The target is a cupin type-2 domain-containing protein from the Sulfolobaceae, possibly shown here as a single domain.

Target sequence: MDYYLSNISKVEKQKVPIKGSKGAYIQWLVTKNEGAHYAVRRFTLEPNGVIPMHTHKYQETVVIVKGKCKVCVADKTYELKDGDYIFIDGGVKHAFVNYDKELEFFCIIDYPDDMSIQTIDEKCD

The site lies near the start of its chain and combines strands, loops and short helical stretches. The binder is a 90-residue minibinder.

Starting design: QNEIEISDFITHVDIEAEGDQVTIRLKFANGAEVDITFPKEAFPTKEEGRARLKRVMERYRDVAGLQFGGPLSSADLDRIVEEARAVAKR

Predicted structure:
Amino acid sequence: MDYYLSNISKVEKQKVPIKGSKGAYIQWLVTKNEGAHYAVRRFTLEPNGVIPMHTHKYQETVVIVKGKCKVCVADKTYELKDGDYIFIDGGVKHAFVNYDKELEFFCIIDYPDDMSIQTIDEKCD
Amino acid sequence: QNEIEISDFITHVDIEAEGDQVTIRLKFANGAEVDITFPKEAFPTKEEGRARLKRVMERYRDVAGLQFGGPLSSADLDRIVEEARAVAKR
Repeated sequence: MDYYLSNISKVEKQKVPIKGSKGAYIQWLVTKNEGAHYAVRRFTLEPNGVIPMHTHKYQETVVIVKGKCKVCVADKTYELKDGDYIFIDGGVKHAFVNYDKELEFFCIIDYPDDMSIQTIDEKCD
Repeated sequence: QNEIEISDFITHVDIEAEGDQVTIRLKFANGAEVDITFPKEAFPTKEEGRARLKRVMERYRDVAGLQFGGPLSSADLDRIVEEARAVAKR
């Protein structure tokens, strides 16, 4: 396919499948199904939503477009707000913990051979 | 490392409409759960709805690191899509 044009409102939301996630949803906008070598994803987290500590071999870049959250990455903790972005290399553990307002971020990932996700029993405090 | 044995038989299907959305919740015999929310107009035909739901399920397996049993049957996908289309018209 030469190009793909759509609207976010037409894309189904999936509950984030990472064990322990709550109030967290993902939409897959562009993927290898459209012929891309990467994926563009949209995340929406409800107030108090959580994506717990996990790791995977694929790389990701996160761009916050609405709200703010706590992000644990490697052994550090940061607050990110709208306009902030972070690149997280493959194998680096990370988590997102939302505050009391809606959070929206976009996420771009690559496609290594292994797309599996491993949960880590570690809190993002 | 190994492969955990997997069952893909659907043990529960729940399809609800709220506002302009339809939510499909599936439970599988191996304890896996899927929760997907579509706009009501997401299924213009049964065939398109089946293709769309299949892609969502495949992404779920690929990225979540979860193992499902064998593939969803065509009959299961058809049944779920027809119920979602009916619920969307309510």

Nothing here is measured: all structures are computed, and every effect on binding is a judgment drawn from how a model rates the predicted interface. Each mutant is compared with the working design, the best so far. Changes are always in the binder, and target residues are labelled as such.

## Mutant 1: positions 56 and 63

The binder's first helix takes phenylalanine in place of Val56 and arginine in place of Val63. The starting design has no reliable placement on the target, so neither valine has known partners. The modelled interface deteriorates. The mutant is also unplaced, leaving no contacts to explain why.

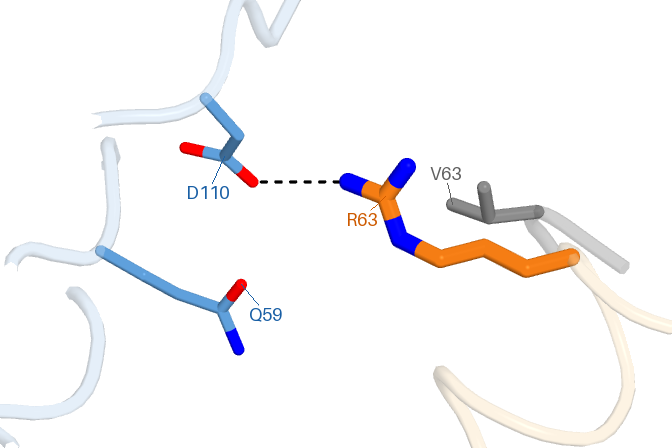
Arginine in place of Val63 near target Gln59 and Asp110, with the old binder overlaid on the new pose; in close-ups, old side chains are gray, new ones orange and target residues blue. Each close-up shows one of several predicted models, with close polar atoms joined by dashes; a bond that most other predictions lack is treated as absent in the text.

## Mutant 2: positions 38 and 39

The third strand takes isoleucine in place of Phe38 and serine in place of Pro39, neither with established contacts. This is predicted to diminish binding. Docking stays uncertain, and either change could be responsible.

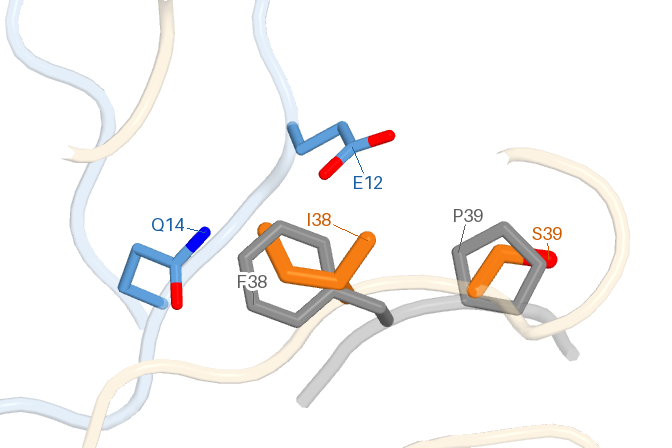
Isoleucine and serine in place of Phe38 and Pro39 near target Glu12 and Gln14, with the old binder overlaid on the new pose.

## Mutant 3: positions 36, 56 and 59

Asparagine goes in place of Ile36 on the strand, with alanine in place of Val56 and glycine in place of Arg59 on the helix. None has known partners. Predicted binding is essentially unchanged, and the still unplaced mutant is set aside.

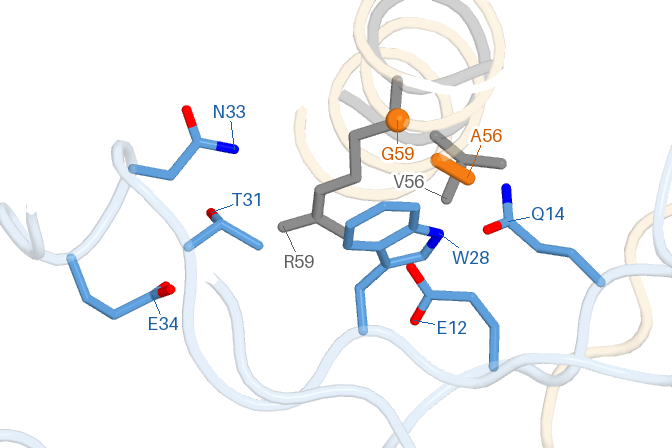
Alanine and glycine in place of Val56 and Arg59 near target Glu12, Gln14 and Trp28.

## Mutant 4: position 38

The only change is asparagine in place of Phe38, whose partners are unknown. A weaker binder is expected. No trustworthy pose emerges, though losing a large nonpolar ring may cost packing.

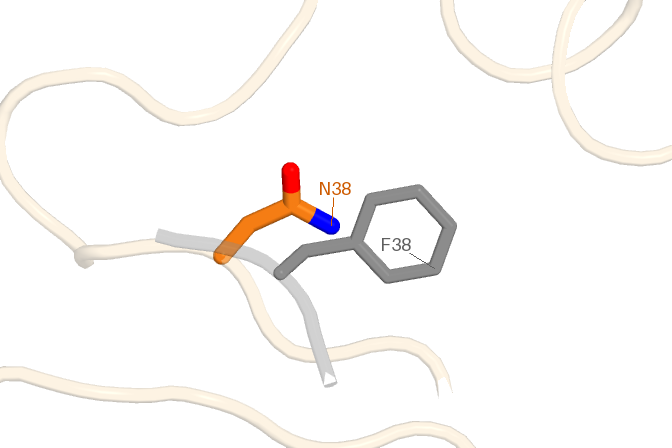
Asparagine in place of Phe38, with the old binder overlaid on the new pose and no target residue close enough to draw.

## Mutant 5: positions 52 and 55

The helix receives methionine in place of Arg52 and proline in place of Arg55, both without assigned contacts. The modelled interface deteriorates. The pose remains unresolved; lost positive charge or a proline-disrupted helix could be the cause.

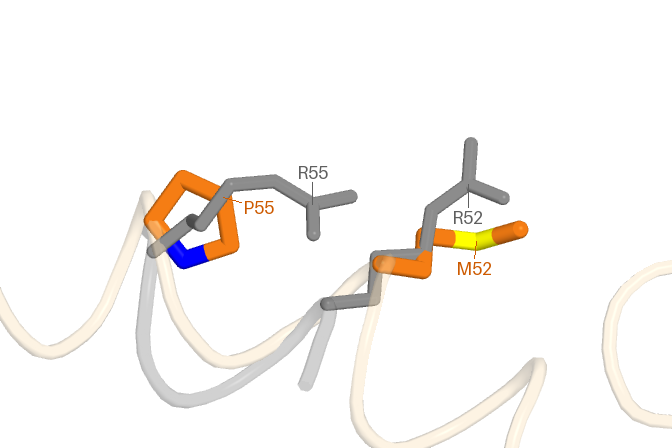
Methionine and proline in place of Arg52 and Arg55, with the old binder overlaid on the new pose and no target residue within range.

## Mutant 6: position 52

Lysine in place of Arg52, which has no known partner, preserves the charge. The change is predicted to diminish binding. No dependable contacts appear, but arginine's reach or hydrogen-bonding capacity may matter beyond its charge.

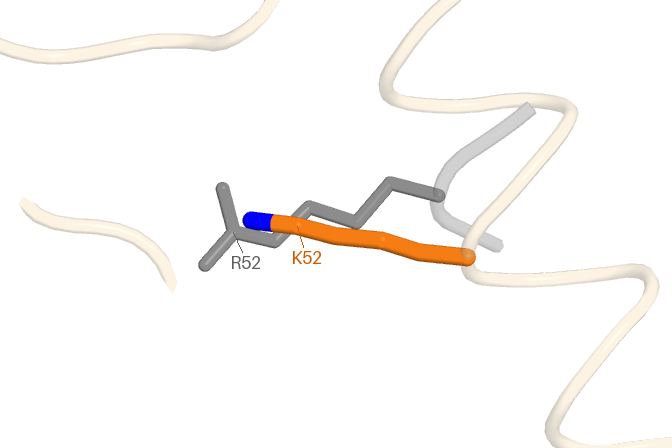
Lysine in place of Arg52, with the old binder overlaid on the new pose and no target residue nearby.

## Mutant 7: position 63

The helix takes methionine in place of Val63, so far without identifiable partners. The modelled interface improves dramatically, and this becomes the working design. The binder now docks convincingly, with Met63 nestled against target Pro17, Ile26, Trp28 and Ile117. A long, flexible, nonpolar side chain probably fills this hydrophobic patch where valine falls short.

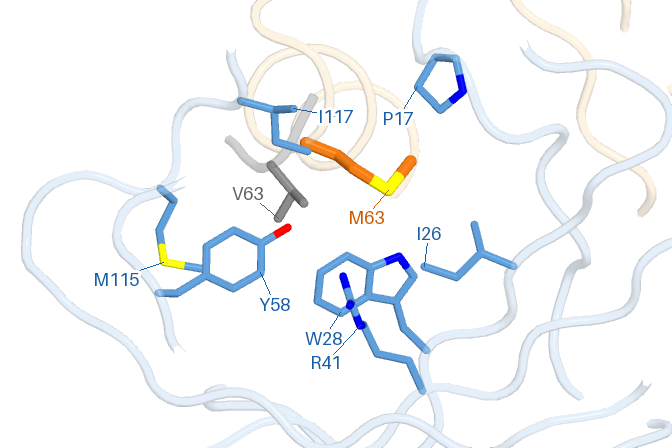
Methionine in place of Val63 among target Pro17, Ile26, Trp28 and Ile117.

## Mutant 8: positions 35, 59 and 64

This mutant has histidine in place of Asp35, lysine in place of Arg59 and phenylalanine in place of Ala64. Asp35, on the strand, pairs backbones with target Lys15. On the helix, Arg59 forms a salt bridge with target Glu12 and touches target Trp28, while Ala64 meets target Pro17. A much weaker binder is expected. The defined pose disappears; crowding at position 64 is plausible, but no change is isolated.

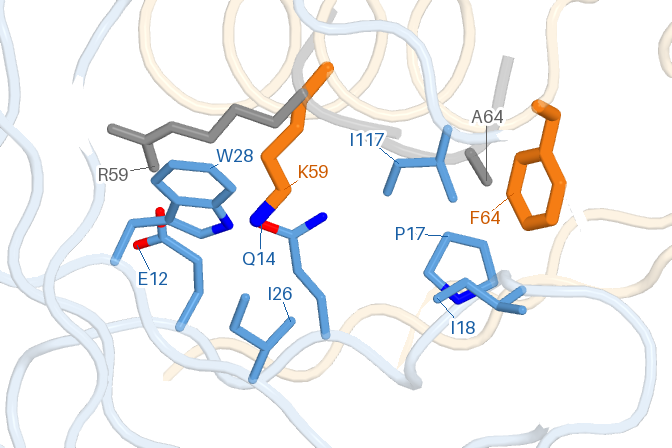
Lysine and phenylalanine in place of Arg59 and Ala64 near target Glu12, Pro17 and Trp28, with the mutant overlaid on the earlier pose.

## Mutant 9: position 36

The strand takes tyrosine in place of Ile36, which rests against target Glu12 and Gln14. Predicted binding diminishes sharply. The binder loses its placement, perhaps because the ring is too bulky to fit beside the paired strands.

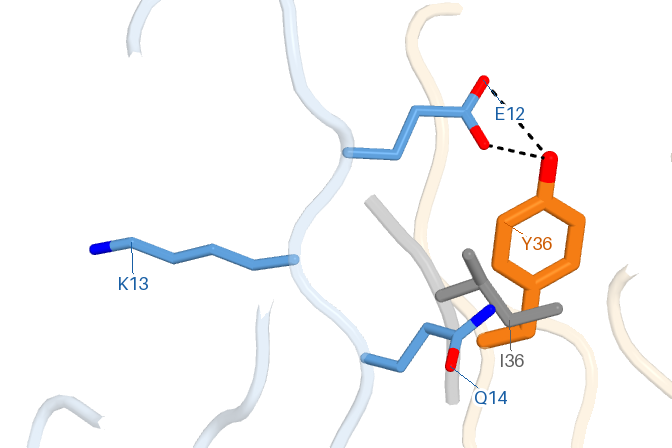
Tyrosine in place of Ile36 near target Glu12, Lys13 and Gln14.

## Mutant 10: positions 34 and 56

Alanine goes in place of both Val34, a strand residue without lasting target contact, and Val56, which touches target Glu12 and Gln14. The modelled interface holds steady, and the working design stays. Ala34 remains uninvolved, while Ala56 hydrogen-bonds through its backbone to target Gln14, suggesting that valine's bulk is dispensable.

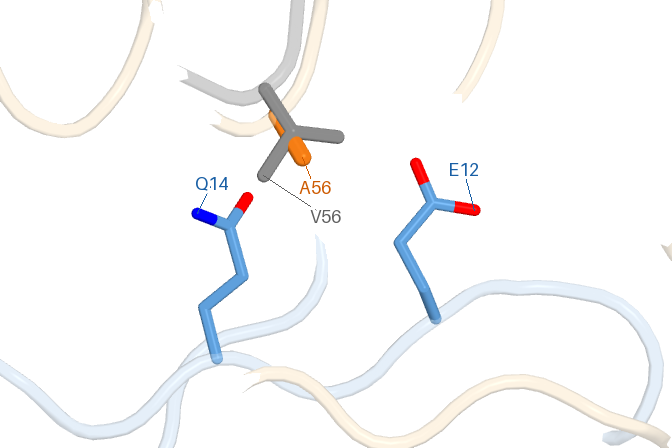
Alanine in place of Val56 beside target Glu12 and Gln14.

## Mutant 11: positions 56 and 62

The helix takes methionine in place of Val56, next to target Glu12 and Gln14, and glutamine in place of Asp62, which grazes target Met115, Ser116 and Ile117. Predicted binding hardly moves, so neither is kept. Met56 touches target Gln14, Gln62 meets target Met115, and Met63 gains a backbone bond with target Ile117. Losses, including Arg59's salt bridge, may offset the gains.

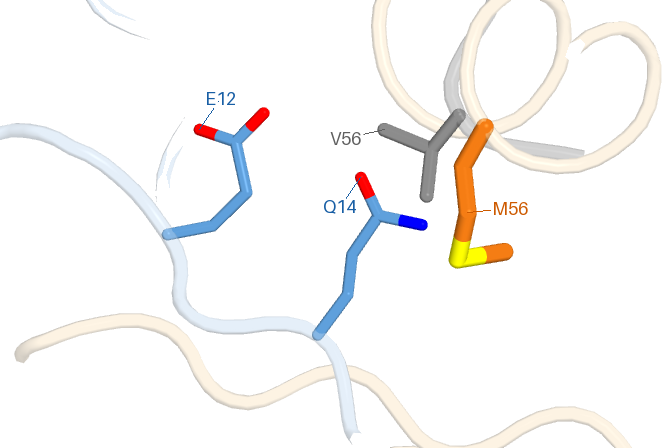
Methionine in place of Val56 beside target Glu12 and Gln14.

## Mutant 12: positions 35 and 59

Glycine goes in place of Asp35, the partner of target Lys15, and lysine in place of Arg59, which contacts target Glu12 and Trp28. The modelled interface deteriorates severely. Docking becomes unreliable. Glycine may loosen the strand, although lysine could share the blame.

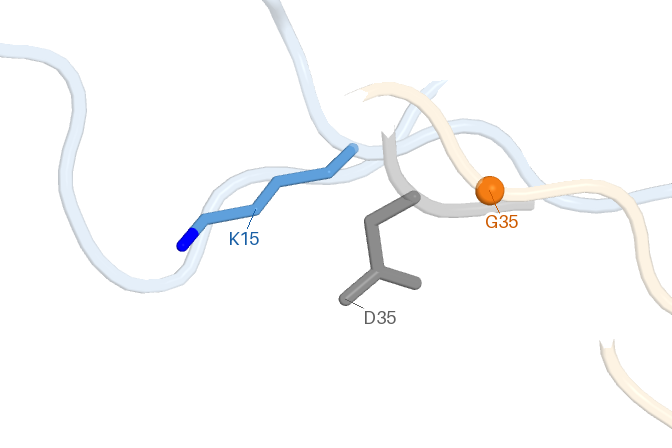
Glycine in place of Asp35 near target Lys15, with the mutant overlaid on the earlier pose.

## Mutant 13: position 38

Here valine stands in place of Phe38, which lies against target Glu12. The mutant is expected to be a far weaker binder. It no longer settles on the target, suggesting that a small hydrophobic group cannot supply the ring's packing.

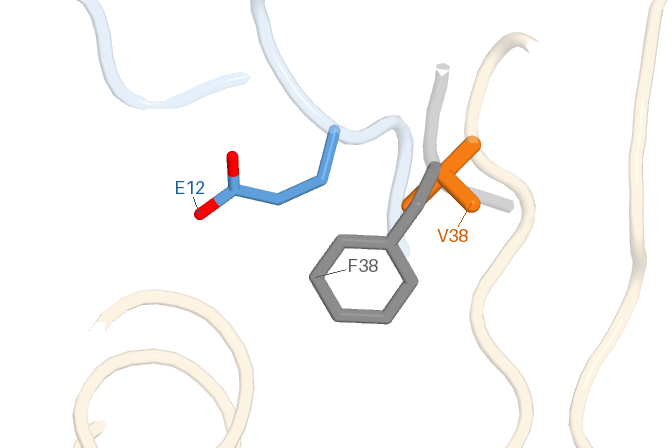
Valine in place of Phe38 near target Glu12.

## Mutant 14: positions 37 and 38

The strand takes serine in place of Thr37, which pairs backbones with target Lys13, and methionine in place of Phe38, the neighbour of target Glu12. Together they are predicted to diminish binding greatly. Both contacts survive, so they do not explain the drop. Weaker strand preference or loss of the ring might.

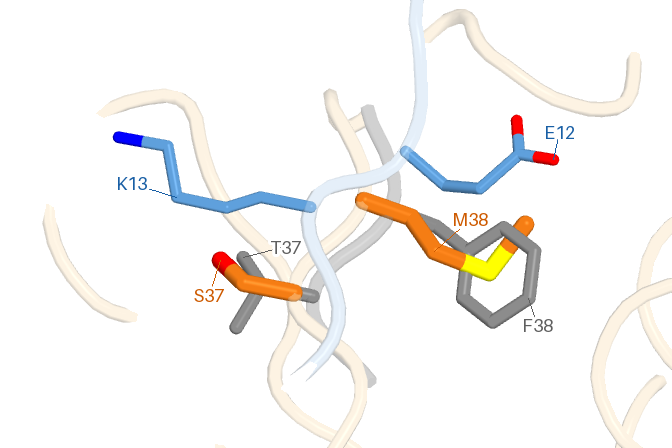
Serine and methionine in place of Thr37 and Phe38 beside target Glu12 and Lys13.

## Mutant 15: positions 37, 55 and 63

Aspartate goes in place of Thr37, and tyrosine in place of both Arg55 and Met63. The old residues meet target Lys13, target Asn33 and the target's hydrophobic patch, respectively. The modelled interface deteriorates markedly, and no credible pose remains. Aspartate is a poor strand former and a rigid ring may not fit the patch, but the effects cannot be separated.

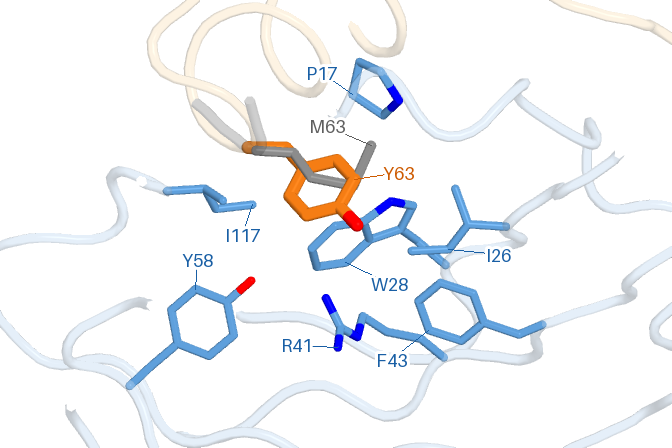
Tyrosine in place of Met63 among target Pro17, Ile26, Trp28 and Ile117.

## Mutant 16: position 35

The single change is tyrosine in place of Asp35, which lies along target Lys15. A much weaker binder is expected. The pose dissolves, possibly because this position prefers an acidic group near the lysine.

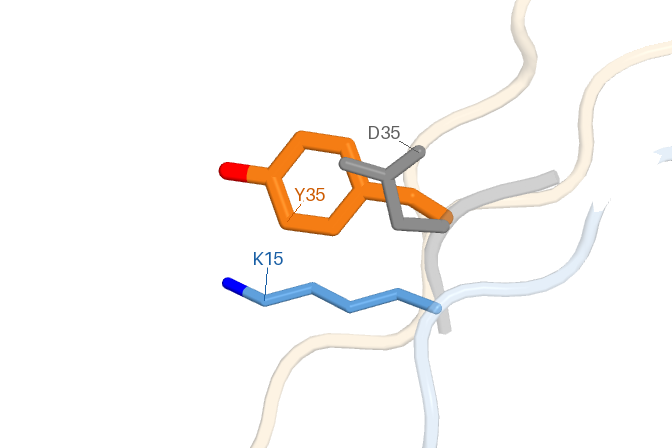
Tyrosine in place of Asp35 near target Lys15, with the mutant overlaid on the earlier pose.

## Mutant 17: positions 35 and 37

The strand takes glutamate in place of Asp35 and isoleucine in place of Thr37, which pair backbones with target Lys15 and Lys13, respectively. This is predicted to boost binding substantially, and the mutant becomes the working design. The pairing persists, both new side chains reach target Tyr25, and Glu35 hydrogen-bonds to it. Glutamate's extra length and isoleucine's nonpolar, strand-favoring shape may both help; neither is tested alone.

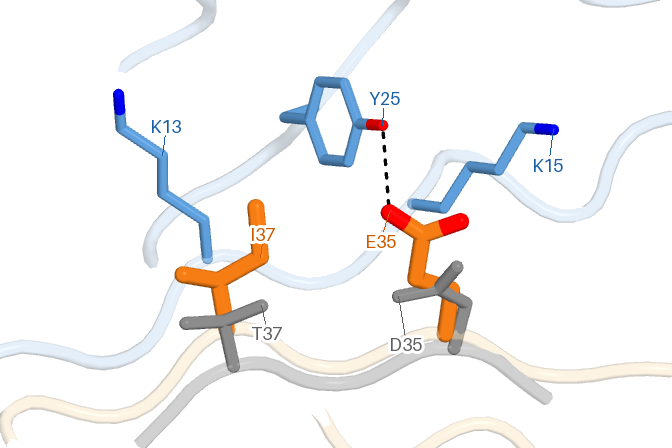
Glutamate and isoleucine in place of Asp35 and Thr37 beside target Lys13, Lys15 and Tyr25.

## Mutant 18: positions 59 and 67

Leucine goes in place of Arg59, which contacts target Glu12, Gln14 and Trp28, and glutamate in place of Gln67, a loop residue with no persistent partner. The modelled interface is about as good as before, and the working design stands. Glu67 stays uninvolved, and Leu59 keeps only the contact with target Trp28. Nonpolar packing may compensate for the lost salt bridge and hydrogen bond.

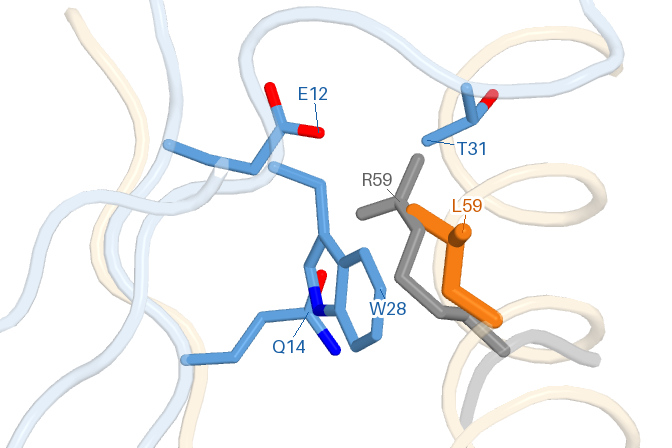
Leucine in place of Arg59 near target Glu12, Gln14, Trp28 and Thr31.

## Mutant 19: positions 18, 59 and 66

This mutant has lysine in place of Glu18 on the first strand, leucine in place of Arg59, and proline in place of Leu66 in a loop. Only Arg59 has steady partners: target Glu12, Gln14 and Trp28. The modelled interface improves, and all three changes are kept. Leu59 rests on target Trp28, Arg55 gains contacts with target Thr31 and Asn33, and Val56's backbone bonds to target Gln14, while Met63 leaves target Met115. Lys18 and Pro66 have no stable target contacts, so any benefit from them is probably indirect.

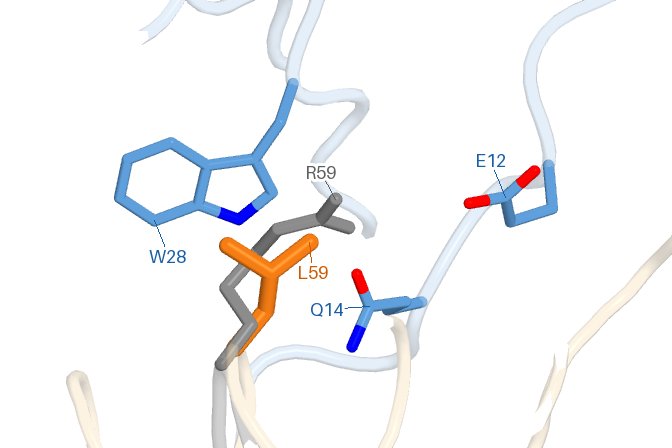
Leucine in place of Arg59 near target Glu12, Gln14 and Trp28.

## What the predictions favor

Mutant 19 is the best overall and is expected to be a far stronger binder than the start. It carries Lys18, Glu35, Ile37, Leu59, Met63 and Pro66.

Final design: QNEIEISDFITHVDIEAKGDQVTIRLKFANGAEVEIIFPKEAFPTKEEGRARLKRVMELYRDMAGPQFGGPLSSADLDRIVEEARAVAKR

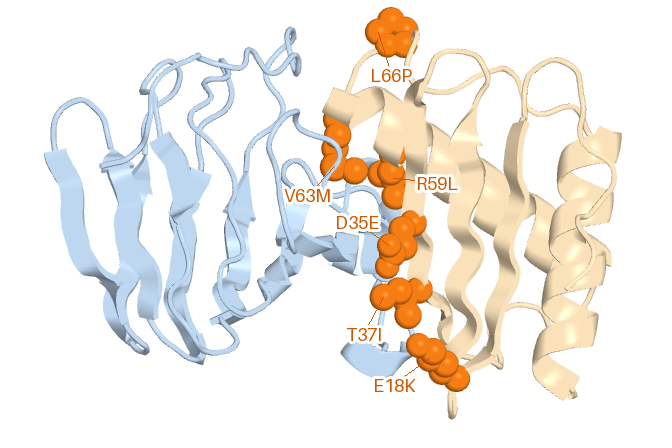
The final complex, with the target pale blue, the binder pale orange and side chains that differ from the start as orange spheres.

The predictions favor a binder strand that pairs with target Lys13 and Lys15, with an acidic residue at 35 and a branched nonpolar one at 37 reaching target Tyr25. Ile36 and Phe38 are best retained against target Glu12.

On the helix, they favor flexible, nonpolar methionine at 63 against target Pro17, Ile26 and Trp28, with Tyr60, Ala64 and the loop's Phe68 also surrounding that proline. Arg52 supplies a salt bridge to target Glu12 and a bond to the backbone of target Lys10, while Arg55 reaches target Thr31 and Asn33. Position 56 tolerates alanine or methionine, and leucine suffices at 59.

The predictions discourage tyrosine at 35 or 36, replacing Phe38, and lysine at 52. Arginine or tyrosine at 63 and lysine at 59 are also suspect, though each appears only alongside other changes.